The target is a SnoaL-like domain-containing protein from Actinomycetes.

Target sequence: MATFEPTSDIDKHAELYAQVLNSGDAEALNALYTEDAIAVWEPDQPLTGAARKAALAEFLTMNPVMTAKTRESYVTGDTALLFVDWTMEIDTPDGRRSDSGVGVDVVRRGADGKWRHAVDSPYSGTK

Starting nanobody, numbered sequentially along the chain: QVQLQESGGGLVQAGGSLRLSCAASGINVMIYGLAWYRQTPGKQRERIAIIKINGKIEYVDSVKGRFTISRDDAKNTMYLQMNSLIPEDTAVYYCNLGFTYGDLIAEFWGRGTQVTVSS

A model of the two together, with the target as the first chain:
Amino acid sequence: MATFEPTSDIDKHAELYAQVLNSGDAEALNALYTEDAIAVWEPDQPLTGAARKAALAEFLTMNPVMTAKTRESYVTGDTALLFVDWTMEIDTPDGRRSDSGVGVDVVRRGADGKWRHAVDSPYSGTK
Amino acid sequence: QVQLQESGGGLVQAGGSLRLSCAASGINVMIYGLAWYRQTPGKQRERIAIIKINGKIEYVDSVKGRFTISRDDAKNTMYLQMNSLIPEDTAVYYCNLGFTYGDLIAEFWGRGTQVTVSS
């Protein structure tokens, strides 16, 4: 079993995120978020705290397969803005569905020197 | 395995009330958009009420003020309280749960429950 942990290399964060998501490991995936992180998968409907964790766990039941590649990264201190090209497939009641987009994510470096999502915003770069 | 179980339909006199329930199993309603739809023969299914994940509630004009959508997360159940029923409310009522990741949408439907409002 592969052991996943956050990375200190901002240019590897997005690929690591996809790798962990593809593993189906909810605990490892949540470790790639800060405690107060928000997930904005729909406009004006941020998921925080327990709701974010529950939504991630539910998403993993849909057998997701993701690719991710950092298009641009901008770092200032302990804050980074990432533009991430991604693809995603999931199982739905109506069959397997796919999509792609450009995420615009805020990532924060913690006291341990590791980068984690602070704002997970996968559709902000395509609308 | 996801299952949606609707109840509370039936025959009622005009002016009366019914409360529809939709109990979910295998799914956590807290992280879904929750909606009621209705359908009359020969017409398309119409969404009449929704609770969005952010808690915002919307109704179509024809039921506004008479119908109330609600949810009980502890019971993993959503409800539709229907008051001041009129014969035009006669339809099959469906519950709908939608999990959304942008344009990737997973929807789950109940089998429907008949509501008949007699004059």

All structures and effects on binding described here are a computational model's presumably reasonable estimates, and none was measured.

With I31V in place, predicted binding rose. In the binder's CDR1, both isoleucine and valine packed against the target's helical residues A54, A55 and E58. The unchanged contacts did not explain the gain, though the shorter side chain may have sat more easily against the helix. This variant became the best design so far.

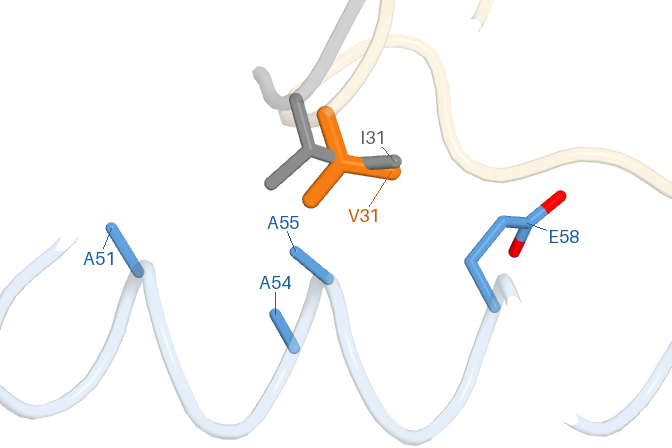
I31V beside target A51, A54, A55 and E58, with the old side chain in gray, the new one in orange and target residues in blue. Throughout, dashed lines are the polar contacts of just the one model drawn; only those that persist from model to model count as bonds in the text.

When T100I/L104F/E107T was made in CDR3, binding was predicted to be far poorer. Binder T100 had hydrogen-bonded to target E42, L104 had lain against M88, I90 and R97 to D99, and E107 had only grazed P93. The variant could not be placed reliably on the target, so its contacts were unknown. No single substitution could be blamed, and all were dropped.

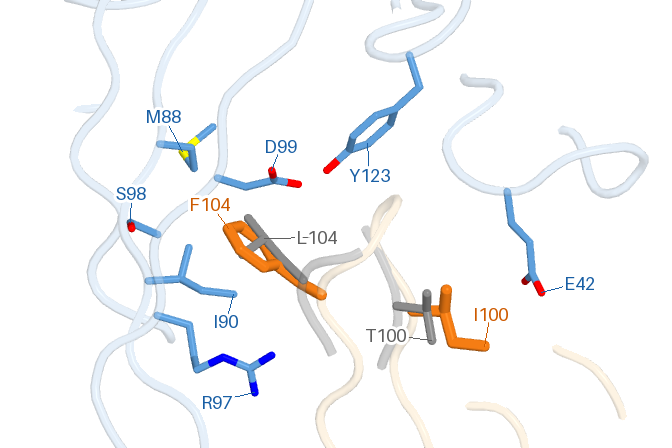
L104F and T100I, with target E42, M88, I90, R97, S98, D99 and Y123.

Introduced into this binder, V31G/Y101G/I105L was a severe setback for predicted binding, again leaving no trustworthy pose. The glycines removed V31's side chain from the helix and Y101's ring from among target W41, F59, W86, M88, P122 and Y123. Binder I105 had merely brushed target T92. Emptying that largely aromatic pocket was a plausible cause, but this discarded variant did not isolate it.

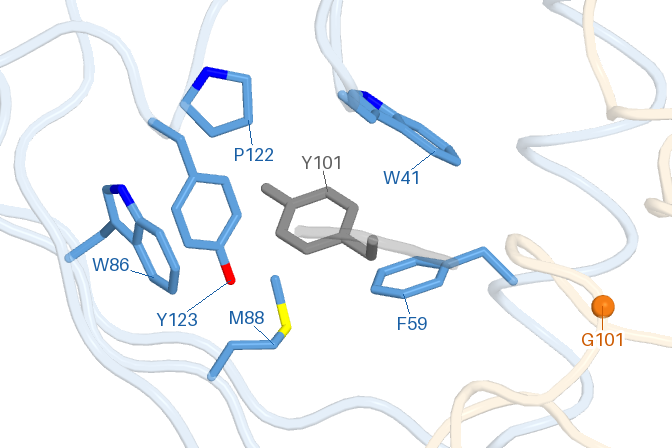
Y101G laid onto the earlier design's pose, among target W41, F59, W86, M88, P122 and Y123.

With F99W, modelled binding weakened. The CDR3 phenylalanine had packed against target W41, E58, F59 and M62. Tryptophan kept most of those partners but exchanged E58 for I90, suggesting that the larger ring had to sit differently and fitted less well. F99 stayed.

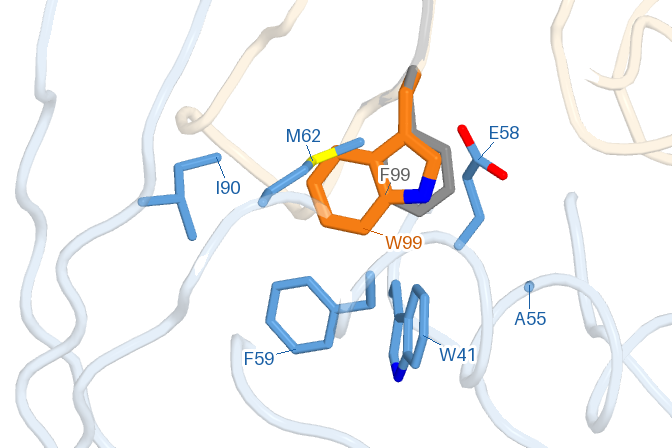
F99W, with target W41, A55, E58, F59, M62 and I90.

Compared with the best design so far, G98L/T100V/D103E in CDR3 produced tighter predicted binding. Binder position 98 made no lasting target contact with either residue. V100 still packed against target E42, though without threonine's hydrogen bond. D103 had sat near the like charge of target D99, whereas the longer E103 formed a salt bridge with target K127, packed against Y123 and made a backbone hydrogen bond to it. Trading repulsion for attraction could explain the gain, but the substitutions were only tested together. All three were carried forward.

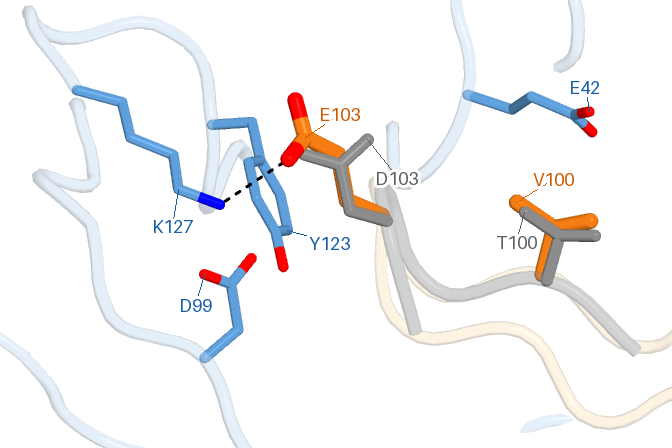
D103E and T100V, with target E42, D99, Y123 and K127.

In silico, A106Y lowered affinity for the target. The CDR3 alanine had rested on target M62 and T92, and tyrosine added D91 and P93. Elsewhere, binder N54 gained a hydrogen bond to target Q45, but the backbone hydrogen bonds from binder N28 to E58 and from I53 to Q45 disappeared, as did V31's contact with A55. The bulky ring may have nudged the whole binder out of position. Alanine was retained.

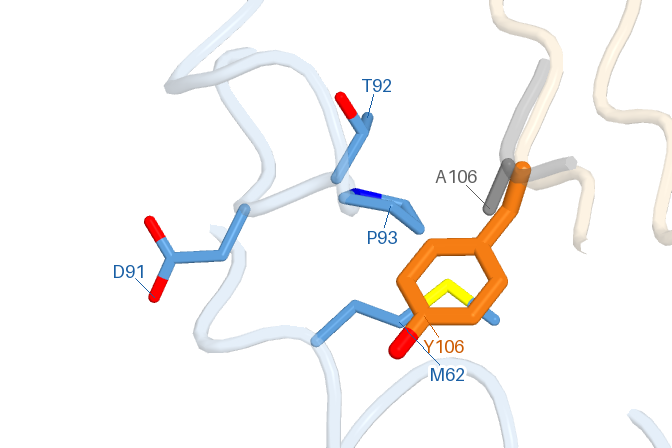
A106Y, with target M62, D91, T92 and P93.

With Y32V in place, predicted binding fell. This CDR1 tyrosine had both packed against target E58 and hydrogen-bonded to it, while valine, short and lacking a hydroxyl, made no steady contact. Binder I27 came to touch E58, but N28 lost its backbone hydrogen bond there. The new contact apparently could not replace the old ones, and Y32 remained.

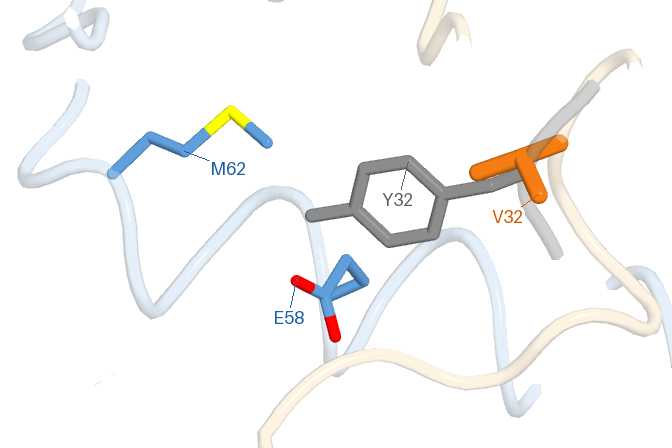
Y32V, with target E58 and M62.

Once V31R was made, binding was expected to be much poorer. Arginine formed a salt bridge with target E58 but gave up valine's packing on A54 and A55. Binder N28 and I53 also lost their backbone hydrogen bonds, and E103 its packing on target Y123. A new charge pair seemed poor compensation for a compact fit against the helix, so valine was kept.

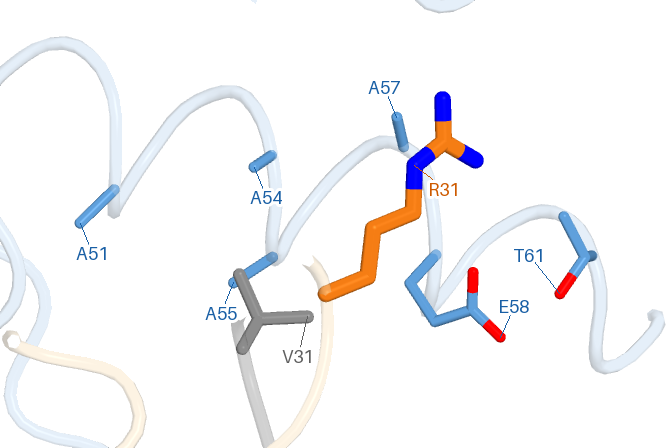
V31R, with target A51, A54, A55, A57, E58 and T61.

Introduced into CDR1, G33N was an improvement for predicted binding. Glycine had made no stable target contact, whereas asparagine hydrogen-bonded to the target's loop residues E42 and Q45. Its amide can both donate and accept hydrogen bonds, which probably suited this polar patch. Binder M30 also gained packing on target A51, while F99 lost contact with A55. The variant became the best design so far.

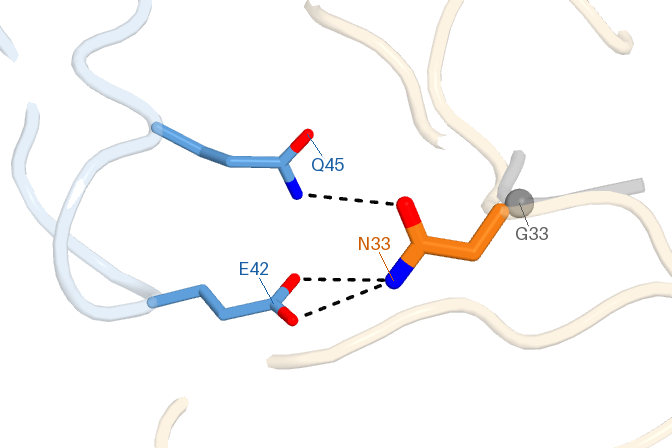
G33N, with target E42 and Q45.

With L104Q, modelled binding weakened sharply. Leucine had lain across the target's strands at M88, R97, S98 and D99. Glutamine hydrogen-bonded to the backbone of M88 and packed on M88, I90 and D99, but left R97 and S98. The binder's backbone hydrogen bond to target Y123 also passed from E103 to Y101. The strand surface seemed to prefer nonpolar cover to an extra hydrogen bond, and L104 stayed.

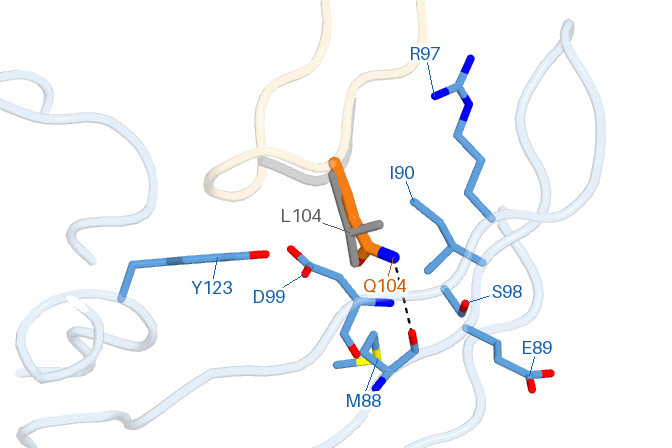
L104Q, with target M88, E89, I90, R97, S98, D99 and Y123.

Set against the best design so far, G102Q produced looser predicted binding. This CDR3 position kept its backbone-to-backbone hydrogen bond with target W41, and the new side chain packed on W86, P122 and Y123. Binder L104 gained target I90, but Y101 and E103 both lost their hold on Y123. Glutamine probably competed with its own neighbors for space, and it was not kept.

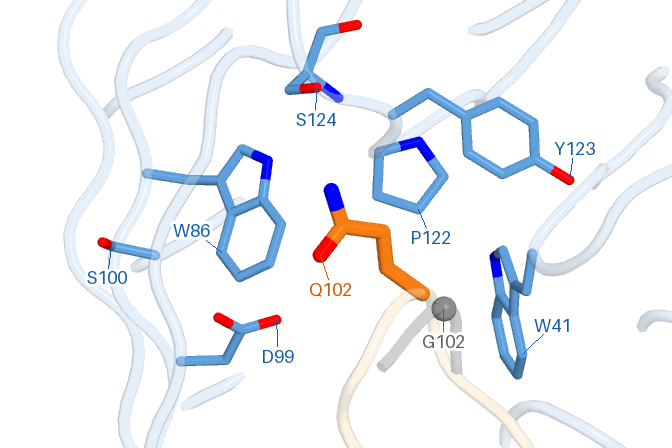
G102Q, with target W41, W86, D99, S100, P122, Y123 and S124.

In silico, V31M greatly lowered affinity. Methionine touched the same target residues as valine, A54, A55 and E58, yet binder M30 lost target A51 and N33 lost its hydrogen bond to Q45. The longer side chain may have displaced CDR1, which would mean that size mattered here as well as nonpolar character. V31 remained.

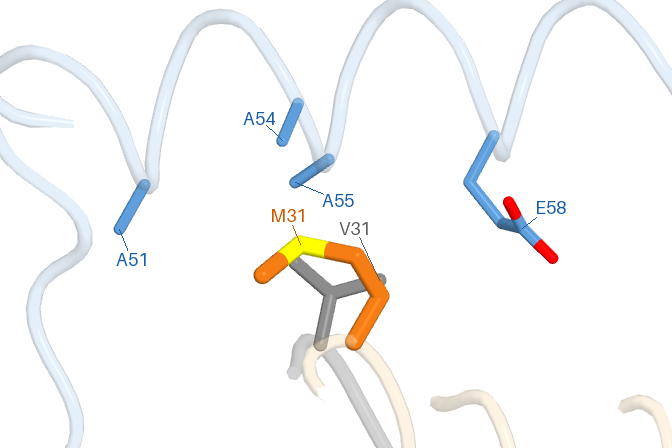
V31M, with target A51, A54, A55 and E58.

With Y32R in place, predicted binding fell steeply. A salt bridge to target E58 replaced tyrosine's hydrogen bond and packing. Binder V31 shifted from target E58 toward A51 and L104 gained I90, while M30 lost A51 and N33 lost its bond to Q45. Together with Y32V, this suggested that the ring and its hydroxyl helped seat CDR1 in a way that charge alone could not. Tyrosine was kept.

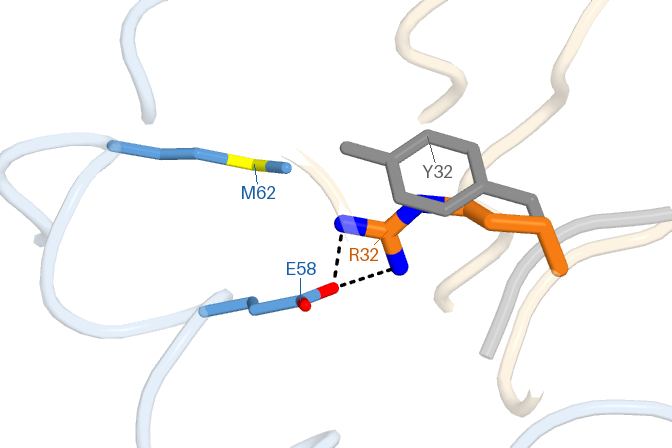
Y32R, with target E58 and M62.

When G102N/A106S/F108Y was made in CDR3, binding was predicted to be poorer. S106 and Y108 kept their predecessors' contacts with target M62, T92 and P93. N102 preserved the backbone bond to W41, packed on W86 and Y123, and hydrogen-bonded to D99. Binder E103 moved its backbone bond from target Y123 to D99, bringing like charges close, and Y101 lost Y123. A hydrogen bond to target Q45 was lost by binder N33 and gained by N54. The disturbance around Y123 resembled that with G102Q, though N102 could not be singled out. None was carried forward.

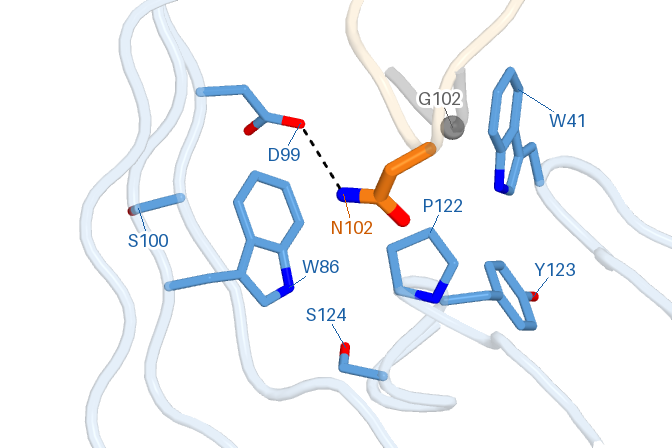
G102N, with target W41, W86, D99, S100, P122, Y123 and S124.

Introduced into this binder, Y101I was a setback for predicted binding. Isoleucine still touched target W41 and F59 and made a backbone hydrogen bond to Y123, but lost tyrosine's packing on W86, M88, P122 and Y123. Although binder L104 picked up target I90, the smaller side chain probably left the pocket underfilled. Y101 stayed.

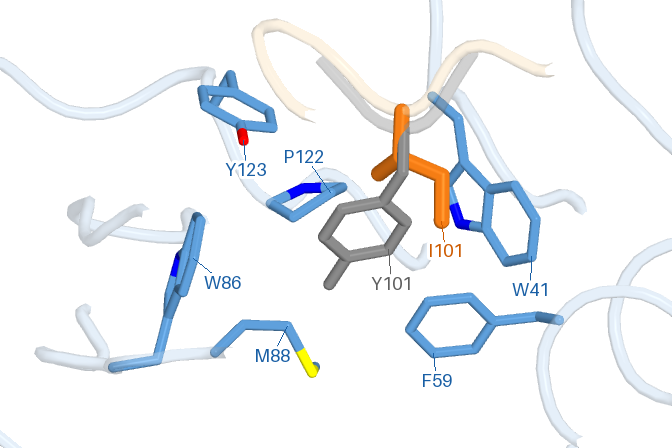
Y101I, with target W41, F59, W86, M88, P122 and Y123.

With I53V, modelled binding held about steady. The CDR2 isoleucine had packed on target L47 and made a backbone hydrogen bond to Q45, whereas valine only packed on Q45. The contacts did not reveal why this cost so little. With no gain to be had, isoleucine remained.

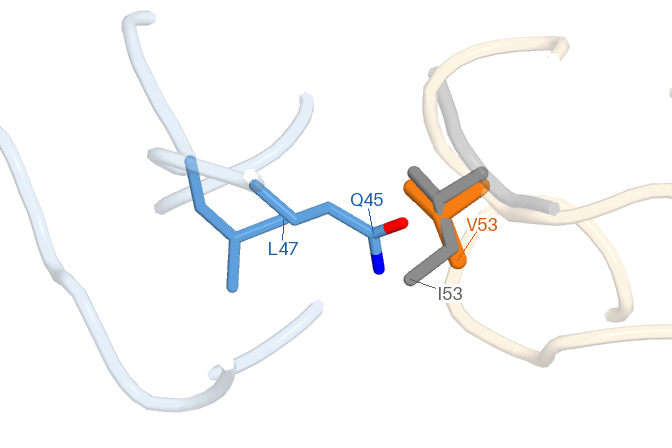
I53V, with target Q45 and L47.

Relative to the best design so far, V31Q/N33Q/E103L produced far looser predicted binding. It altered the binder residues facing the target's helix, the E42 and Q45 pair, and Y123 all at once, and no dependable pose emerged. The longer side chain at 31 echoed the trouble with arginine and methionine, but each substitution's share was unknown. The variant was set aside.

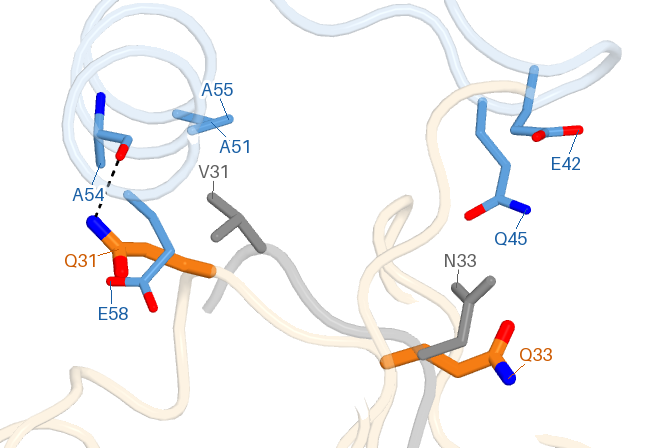
V31Q and N33Q, with target E42, Q45, A51, A54, A55 and E58.

The best design overall carried I31V/G33N/G98L/T100V/D103E. It was predicted to bind far better than the starting nanobody, with a confidently modelled interface.

Final sequence: QVQLQESGGGLVQAGGSLRLSCAASGINVMVYNLAWYRQTPGKQRERIAIIKINGKIEYVDSVKGRFTISRDDAKNTMYLQMNSLIPEDTAVYYCNLLFVYGELIAEFWGRGTQVTVSS

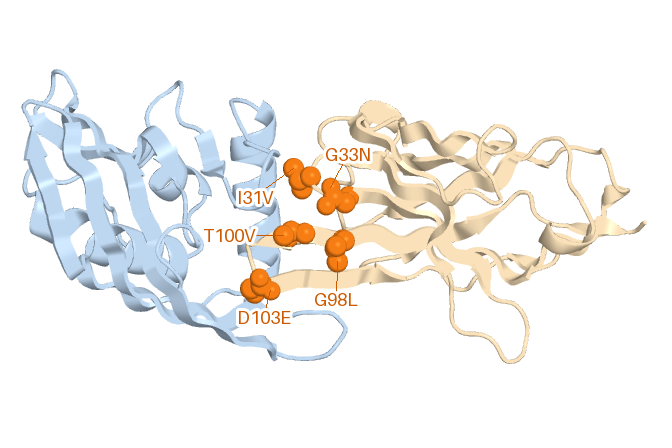
The final complex, with the target in pale blue, the binder in pale orange and side chains that differ from the start as orange spheres.

The predictions favored a binder whose CDR3 covered the target's nonpolar surfaces: phenylalanine at 99 against W41, F59 and M62, tyrosine at 101 in the aromatic pocket, and leucine at 104 across the strands. They also favored staying small at 102 and 106, with glycine and alanine. L98, V100 and E103 helped as a set, although E103's salt bridge was absent from the final model. In CDR1, the preference was for compact valine at 31 against the target's helix, tyrosine at 32 on E58, and asparagine at 33 bridging E42 and Q45. In CDR2, position 53 tolerated isoleucine or valine beside target Q45.

The predictions argued against long side chains at binder position 31, extra bulk at 99, 102 or 106, a polar amide at 104, and losing the ring at 32 or 101. Salt bridges to target E58 did not pay when they replaced packing, and new contacts were generally a poor trade when they unseated the binder's existing ones.